# Mutating a minibinder against a PaaI family thioesterase

The target is a PaaI family thioesterase from Thermoprotei.

Target sequence: MGMYTEIKPMVEKLVREGKNLEEALHLALIHYNPIYSILKLKIRELGEGKAVAEFPFLKEFVNPNGTLHGGIIAAVIDQVGAVASWTAHRGDDQVTLELKVNYLRPFTEDEAPFKAVGEVIKAGRNTVVTEIRLYGKSEKILAMGLGTWFK

Starting minibinder, 91 residues: SNYSPADEKKISSLLSSIETIAEKYVGSKETSVAKSDATELKKLLKSLAKKDKDNEVIAKELEKMAEAYIKNPELSKTNFIFLILFFLFPN

This is the structural model for those sequences.
Amino acid sequence: MGMYTEIKPMVEKLVREGKNLEEALHLALIHYNPIYSILKLKIRELGEGKAVAEFPFLKEFVNPNGTLHGGIIAAVIDQVGAVASWTAHRGDDQVTLELKVNYLRPFTEDEAPFKAVGEVIKAGRNTVVTEIRLYGKSEKILAMGLGTWFK
Amino acid sequence: SNYSPADEKKISSLLSSIETIAEKYVGSKETSVAKSDATELKKLLKSLAKKDKDNEVIAKELEKMAEAYIKNPELSKTNFIFLILFFLFPN
Repeated sequence: MGMYTEIKPMVEKLVREGKNLEEALHLALIHYNPIYSILKLKIRELGEGKAVAEFPFLKEFVNPNGTLHGGIIAAVIDQVGAVASWTAHRGDDQVTLELKVNYLRPFTEDEAPFKAVGEVIKAGRNTVVTEIRLYGKSEKILAMGLGTWFK
Repeated sequence: SNYSPADEKKISSLLSSIETIAEKYVGSKETSVAKSDATELKKLLKSLAKKDKDNEVIAKELEKMAEAYIKNPELSKTNFIFLILFFLFPN
């Protein structure tokens, strides 16, 4: 059973309950993968090898110096890259094969909310390579990722 | 199947027509869906909702999105085209 067969019935139920299609998809993705709720990650755009998401300053996941933990930043990068890659092959299960993260600037509370942009570089037969960029509200690039997803 | 052969053929024809239009926008330079394409998609999605009970809920919502593009053709195509392909043409 792929992601599509799990997501579609949840979306249909939510639409019958009064959600529009985009709201229903977002809620179904959160239900399907709890990491969205843990990261407070909100999908803003999906399509054709691209994903845009937003997340707030996550106080519970800061380093002692008050900036967001690098492991949490990597989790956001992994999830946004995964969903961008997923749009390139539309709904089959996939797994992260490789992920590289460059931490360029600290994620501080005054830079929140943060924006994550995933864009597919290449969609092969079994692999998708996707670049991810994270921005603060100042529009400075705070981190970059490059990953390979296997499908 | 719960459909007659004639109904199955009609549903397949509607889906094929929807896919043909949506695929025009895959990888294209266009940033929005043309009003004529949105108008045709609305008609096809309305017909699909009437014939295809498996897609009725989704087709009705996609018809609403097509109407938004008829009203404002400057809207971004990204979510609309993806949602058509994801829900109606799974891999």

The target's site combines nonpolar and aromatic side chains, including Tyr4, Val11, Leu21 and Trp86, with charged ones such as Lys8, Glu22 and Arg90. The binder meets it mainly through helices 3 and 4.

All structures and binding effects here are computational predictions, with no experimental measurement behind them. Each round mutates the baseline, the best design so far, and is judged against it.

## Round 1: Ala6→Ser + Ile81→Val

The predicted effect of this pair on binding is about neutral. Binder position 6, in helix 1, has no lasting target contact as either residue. Ile81, in helix 4, only grazes target Glu48, so shortening it probably sacrifices little. Neither mutation is kept.

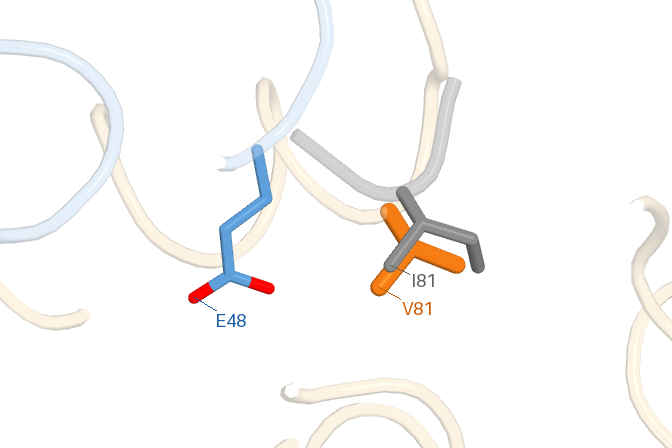
Ile81→Val beside target Glu48, with the old side chain gray, the new one orange and the target blue. Each close-up shows one of several predicted models, with close polar atoms joined by dashes; the text goes by what most predictions agree on, which may be fewer bonds.

## Round 2: Phe86→Leu

The binder bearing Phe86→Leu is predicted to stick better than the baseline. In helix 4, phenylalanine lies against target Tyr4, Ile7 and Trp86. Leucine gives up Ile7, adds target Leu25 and Arg90, and takes over a backbone hydrogen bond to Tyr4 from binder Phe87. Its branched shape may fit here better than a flat ring. The mutation is carried forward.

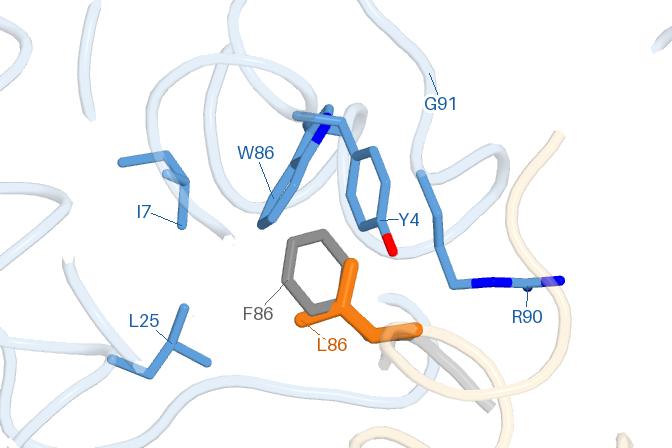
Phe86→Leu among target Tyr4, Ile7, Leu25, Trp86 and Arg90.

## Round 3: Asp54→Arg + Phe82→Tyr

The computed call is far worse. Binder position 54, in helix 3, skims target Glu12 before and after. At position 82, in helix 4, tyrosine still meets target Gly47 and Thr87 but loses Arg90. Its hydroxyl may be hard to accommodate, though neither mutation is tested alone. The baseline stands.

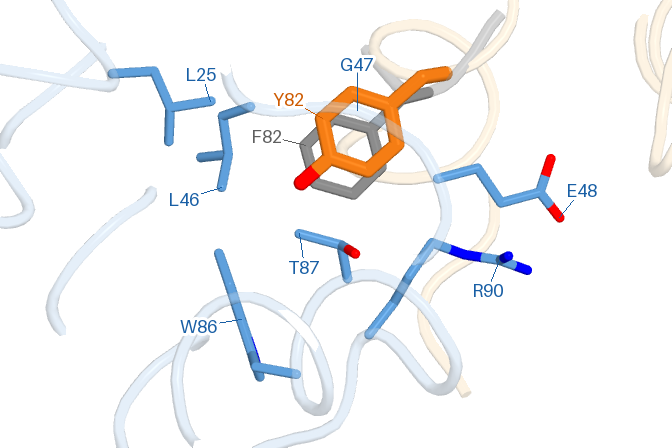
Phe82→Tyr near target Gly47, Trp86, Thr87 and Arg90.

## Round 4: Thr78→Val + Phe82→Met

These helix 4 mutations are predicted to be unfavorable. Binder position 78 shifts from target Gly47 to Glu48. Met82 touches target Leu46 and Gly47 but lacks the ring's contacts with Thr87 and Arg90. That lost packing could contribute, as could the change at 78. Both are discarded.

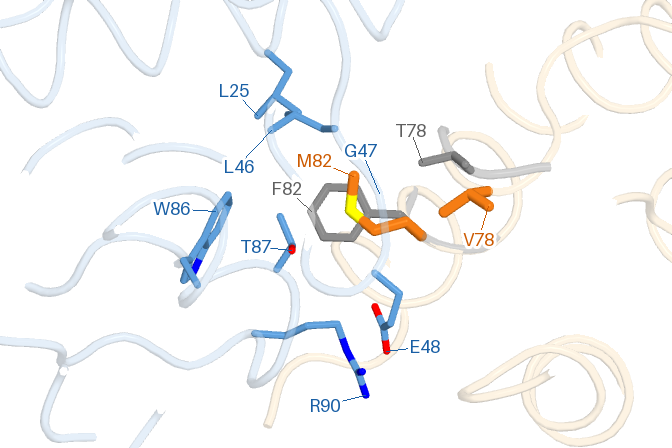
Thr78→Val + Phe82→Met near target Leu46, Gly47, Glu48 and Thr87.

## Round 5: Glu61→Arg + Leu83→Val + Phe89→Leu + Pro90→Ala

This variant is expected to bind far worse than the baseline and is dropped. Beforehand, Glu61 in helix 3 and Leu83 in helix 4 both rest on target Leu21. In the binder's tail, Phe89 brushes target Arg90 and Pro90 meets target Tyr4. The variant cannot be placed reliably, so there are no new contacts to explain the result.

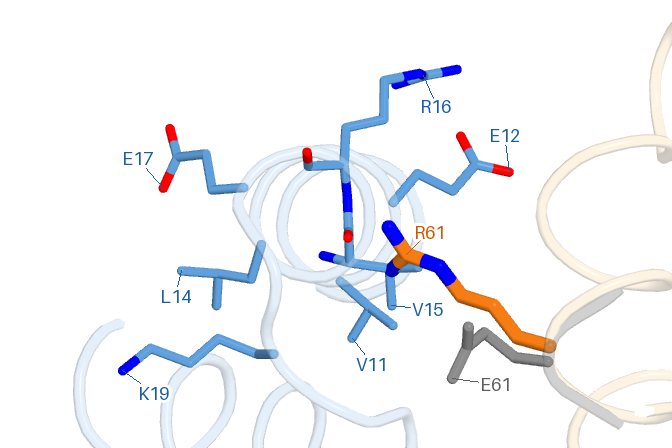
Glu61→Arg overlaid on the baseline pose, near target Val15, Arg16 and Lys19.

## Round 6: Asn79→Glu + Phe87→Leu

The prediction is far worse, with no trustworthy bound arrangement, and the baseline stays. In helix 4, Asn79 hydrogen-bonds to target Glu22, while Phe87 covers target Lys8, Val11 and Leu21. A glutamate facing Glu22 could be repelled, but its effect cannot be separated from losing the ring.

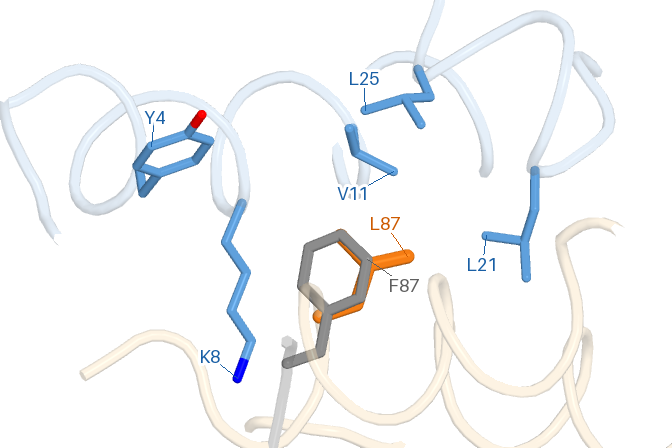
Phe87→Leu among target Tyr4, Lys8, Val11 and Leu21.

## Round 7: Ala6→Ser + Leu85→Lys

The modelled effect on binding is favorable. Leu85, in helix 4, leans on target Arg90. Lysine preserves that contact, adds a backbone hydrogen bond there, and forms a salt bridge with target Glu48. Its long stem and charged tip plausibly suit both packing and charge pairing. Binder position 6 still has no steady contact, although the lysine is not tested alone. Both mutations join the baseline.

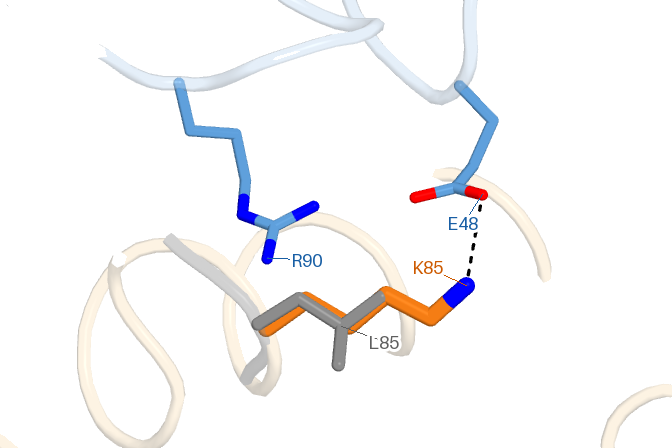
Leu85→Lys with target Glu48 and Arg90.

## Round 8: Asn55→Asp + Thr78→Phe + Leu83→His + Phe89→Tyr

With these mutations, the binder is predicted to hold far less well, and none is kept. In the baseline, Asn55 in helix 3 grazes target Lys8, Thr78 meets target Glu48, Leu83 sits on target Leu21, and Phe89 makes a backbone hydrogen bond to target Arg90. Bulk at 78 or polarity at 83 might disturb the fit, but the new placement is too uncertain to tell.

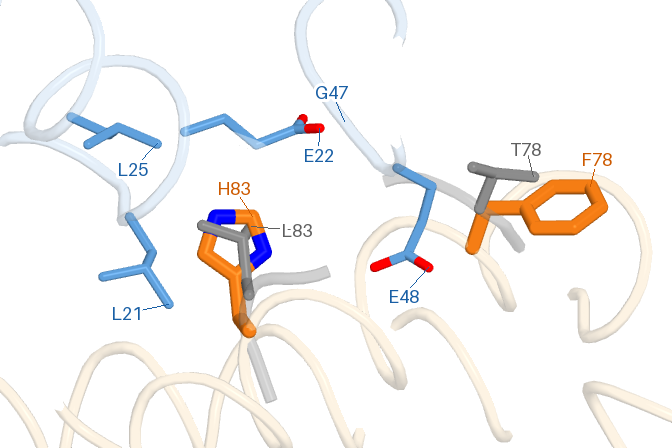
Thr78→Phe + Leu83→His overlaid on the baseline pose, near target Leu21, Glu22 and Glu48.

## Round 9: Tyr69→Ile + Lys85→Ile + Leu86→Phe + Asn91→Asp

The computed verdict is worse. Binder Ile85 cannot form the salt bridge to target Glu48, and Phe86 trades target Leu25 and Arg90 for Ile7. At the binder's end, Asp91 loses the hydrogen bond to the backbone of target His89. Position 69, in helix 3, has no stable contact either way. The result agrees with round 2, though several losses may contribute. The baseline is unchanged.

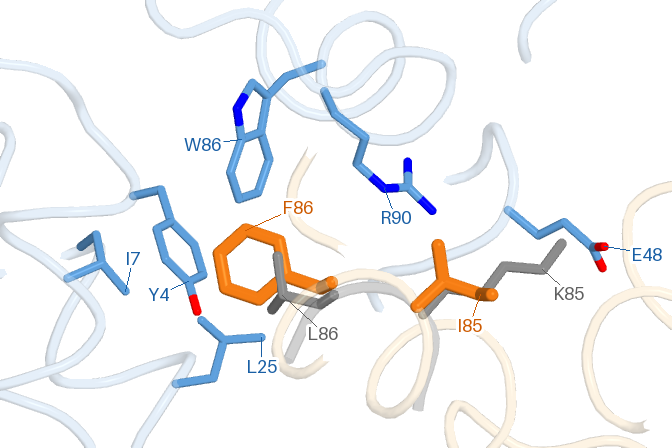
Lys85→Ile + Leu86→Phe near target Tyr4, Ile7, Glu48 and Arg90.

## Round 10: Phe82→Ile + Leu83→Ile + Leu86→Met + Phe89→Tyr

This set is predicted to be strongly unfavorable. Binder Ile82 reaches only target Leu46 and Gly47, Met86 loses target Leu25 and Arg90, and the Lys85 salt bridge disappears. Binder Ile83 adds target Leu25, and Tyr89 retains the backbone hydrogen bond. Staying largely hydrophobic is apparently insufficient when shapes change. The set is discarded.

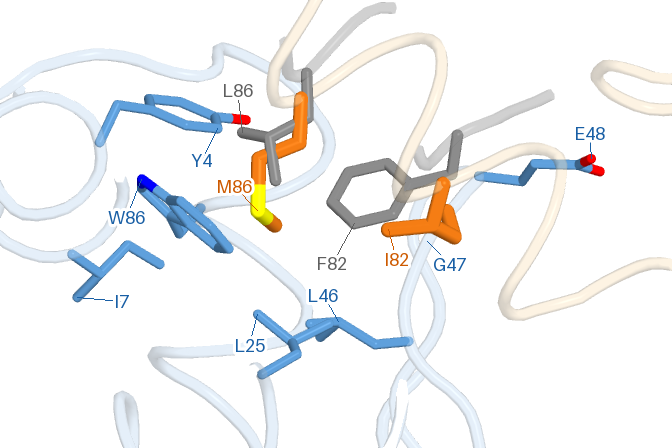
Phe82→Ile + Leu86→Met among target Tyr4, Leu25, Leu46, Gly47 and Trp86.

## Round 11: Glu56→Ala + Tyr69→Arg + Asn79→Gln + Phe87→Met

The binder carrying these is predicted to stick better than the baseline. Gln79, a methylene longer than asparagine, keeps the hydrogen bond to target Glu22 and adds one to the backbone of target Leu46. Flexible Met87 stays on target Lys8 and Val11, exchanges Leu21 for Glu12, and gains a backbone hydrogen bond to Lys8. In helix 3, position 56 remains out of steady contact and Arg69 just reaches target Glu22. The added bonds may help, but no mutation can be credited individually. All four are carried forward.

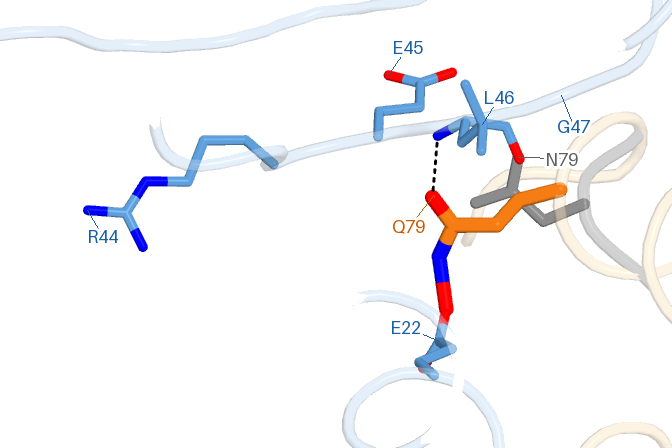
Asn79→Gln near target Glu22, Glu45 and Leu46.

## Round 12: Phe82→Gln

The computed call is far worse, and no dependable binding geometry emerges. In the baseline, the ring nestles among target Leu25, Gly47, Glu48, Trp86, Thr87 and Arg90. This lone mutation isolates position 82: a smaller, polar amide probably cannot replace such broad nonpolar packing. Phe82 stays.

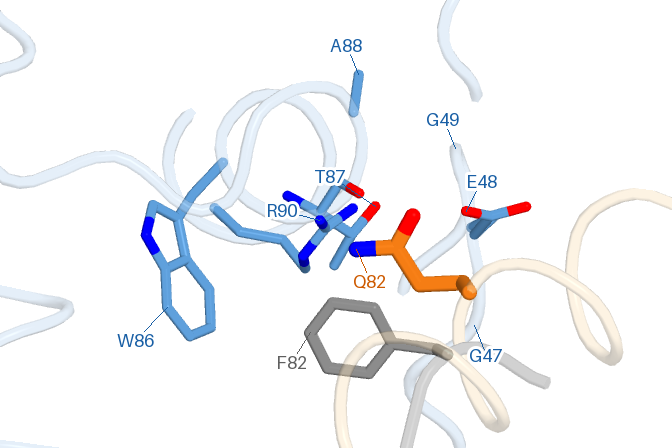
Phe82→Gln overlaid on the baseline pose, near target Gly47, Trp86, Thr87 and Arg90.

## Round 13: Phe82→Arg + Lys85→Gln

The predicted effect is strongly unfavorable, leaving the binder's position uncertain. Arginine puts a charge where the ring packs beside target Arg90, and neutral glutamine cannot keep the salt bridge to target Glu48. Given round 12, losing the ring may be enough. Neither mutation is adopted.

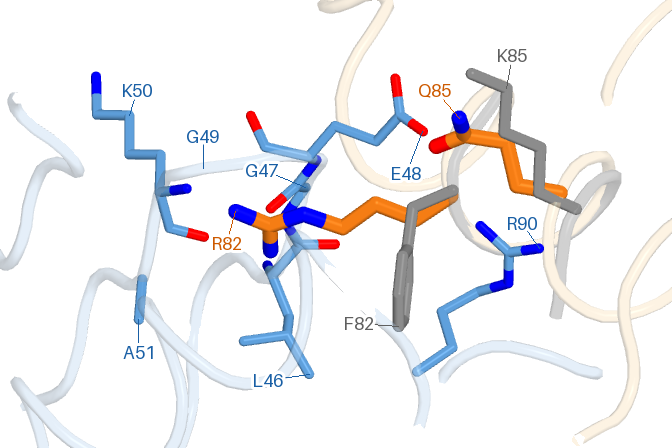
Phe82→Arg + Lys85→Gln overlaid on the baseline pose, near target Gly47, Glu48 and Arg90.

## Round 14: Gln79→Thr + Phe82→Val + Leu83→Lys + Leu86→Val

This binder is expected to stick far worse than the baseline and is set aside. Three contacting side chains in helix 4 shrink, and lysine replaces a leucine lying against target Leu21, Glu22 and Leu25. Widespread loss of packing is plausible, though there is no reliable complex to inspect.

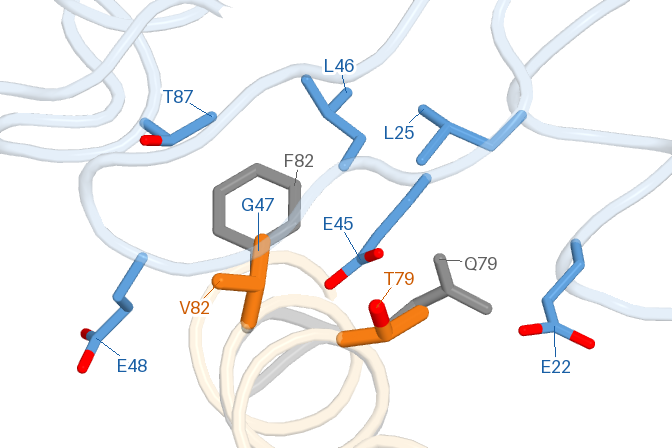
Gln79→Thr + Phe82→Val overlaid on the baseline pose, near target Glu22, Leu46 and Thr87.

## Round 15: Leu86→Val

The prediction is worse. Valine keeps target Tyr4 and Arg90, even gaining a backbone hydrogen bond to Tyr4, but loses target Trp86. Together with round 2, this suggests a preference for intermediate size, with phenylalanine too bulky and valine too short. Leucine remains.

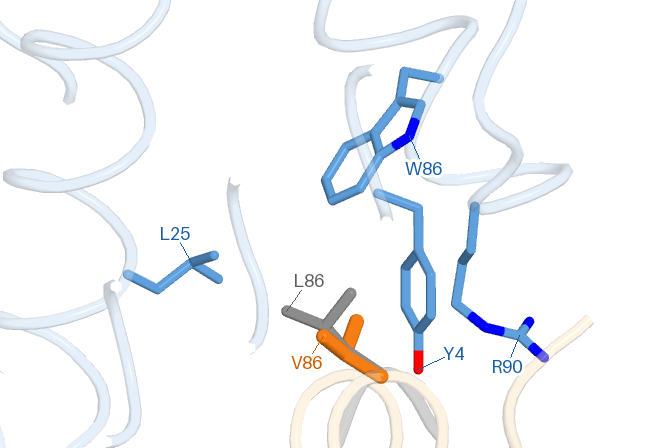
Leu86→Val among target Tyr4, Leu25, Trp86 and Arg90.

## Round 16: Val57→Ile + Leu62→His + Leu83→Phe + Lys85→Leu

The modelled effect is strongly unfavorable, and the baseline holds. Before mutation, Val57 in helix 3 meets target Arg16, while binder Leu62 and Leu83 share target Leu21. Added polarity and bulk might disrupt that cluster, and leucine at 85 cannot pair with the charge of target Glu48. Without a credible placement, the cause is unresolved.

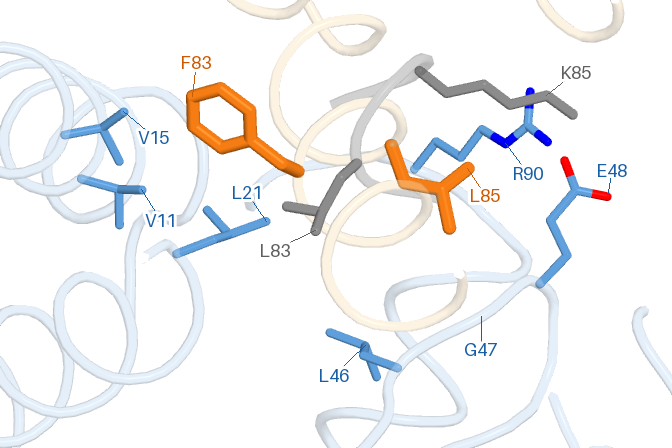
Leu83→Phe + Lys85→Leu near target Leu21, Glu48 and Arg90.

## The resulting design

The overall best is the round 11 design, predicted to bind far better than the start. It carries Ala6→Ser + Glu56→Ala + Tyr69→Arg + Asn79→Gln + Leu85→Lys + Phe86→Leu + Phe87→Met.

Final sequence: SNYSPSDEKKISSLLSSIETIAEKYVGSKETSVAKSDATELKKLLKSLAKKDKDNAVIAKELEKMAEARIKNPELSKTQFIFLIKLMLFPN

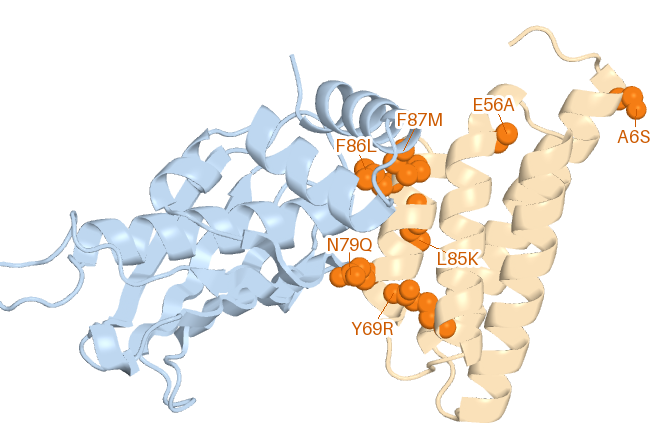
The final complex, with the target pale blue, the binder pale orange and side chains that differ from the start as orange spheres.

## What this target wants

The predictions favor a closely fitted hydrophobic face on binder helix 4. Single mutations give the clearest support to phenylalanine at 82 and leucine at 86, both against target Trp86 and Arg90. Binder Leu83, with Leu62 and Met65 from helix 3, covers target Leu21.

Around this core, combined mutations suggest lysine at 85 for target Glu48, glutamine at 79 for target Glu22 and the Leu46 backbone, and methionine at 87 for target Lys8 and Val11.

The predictions disfavor every tested variant that replaces Phe82, as well as valine or phenylalanine at 86. More tentatively, they argue against an acid at 79, losing the positive charge at 85, and polar side chains at 62 or 83.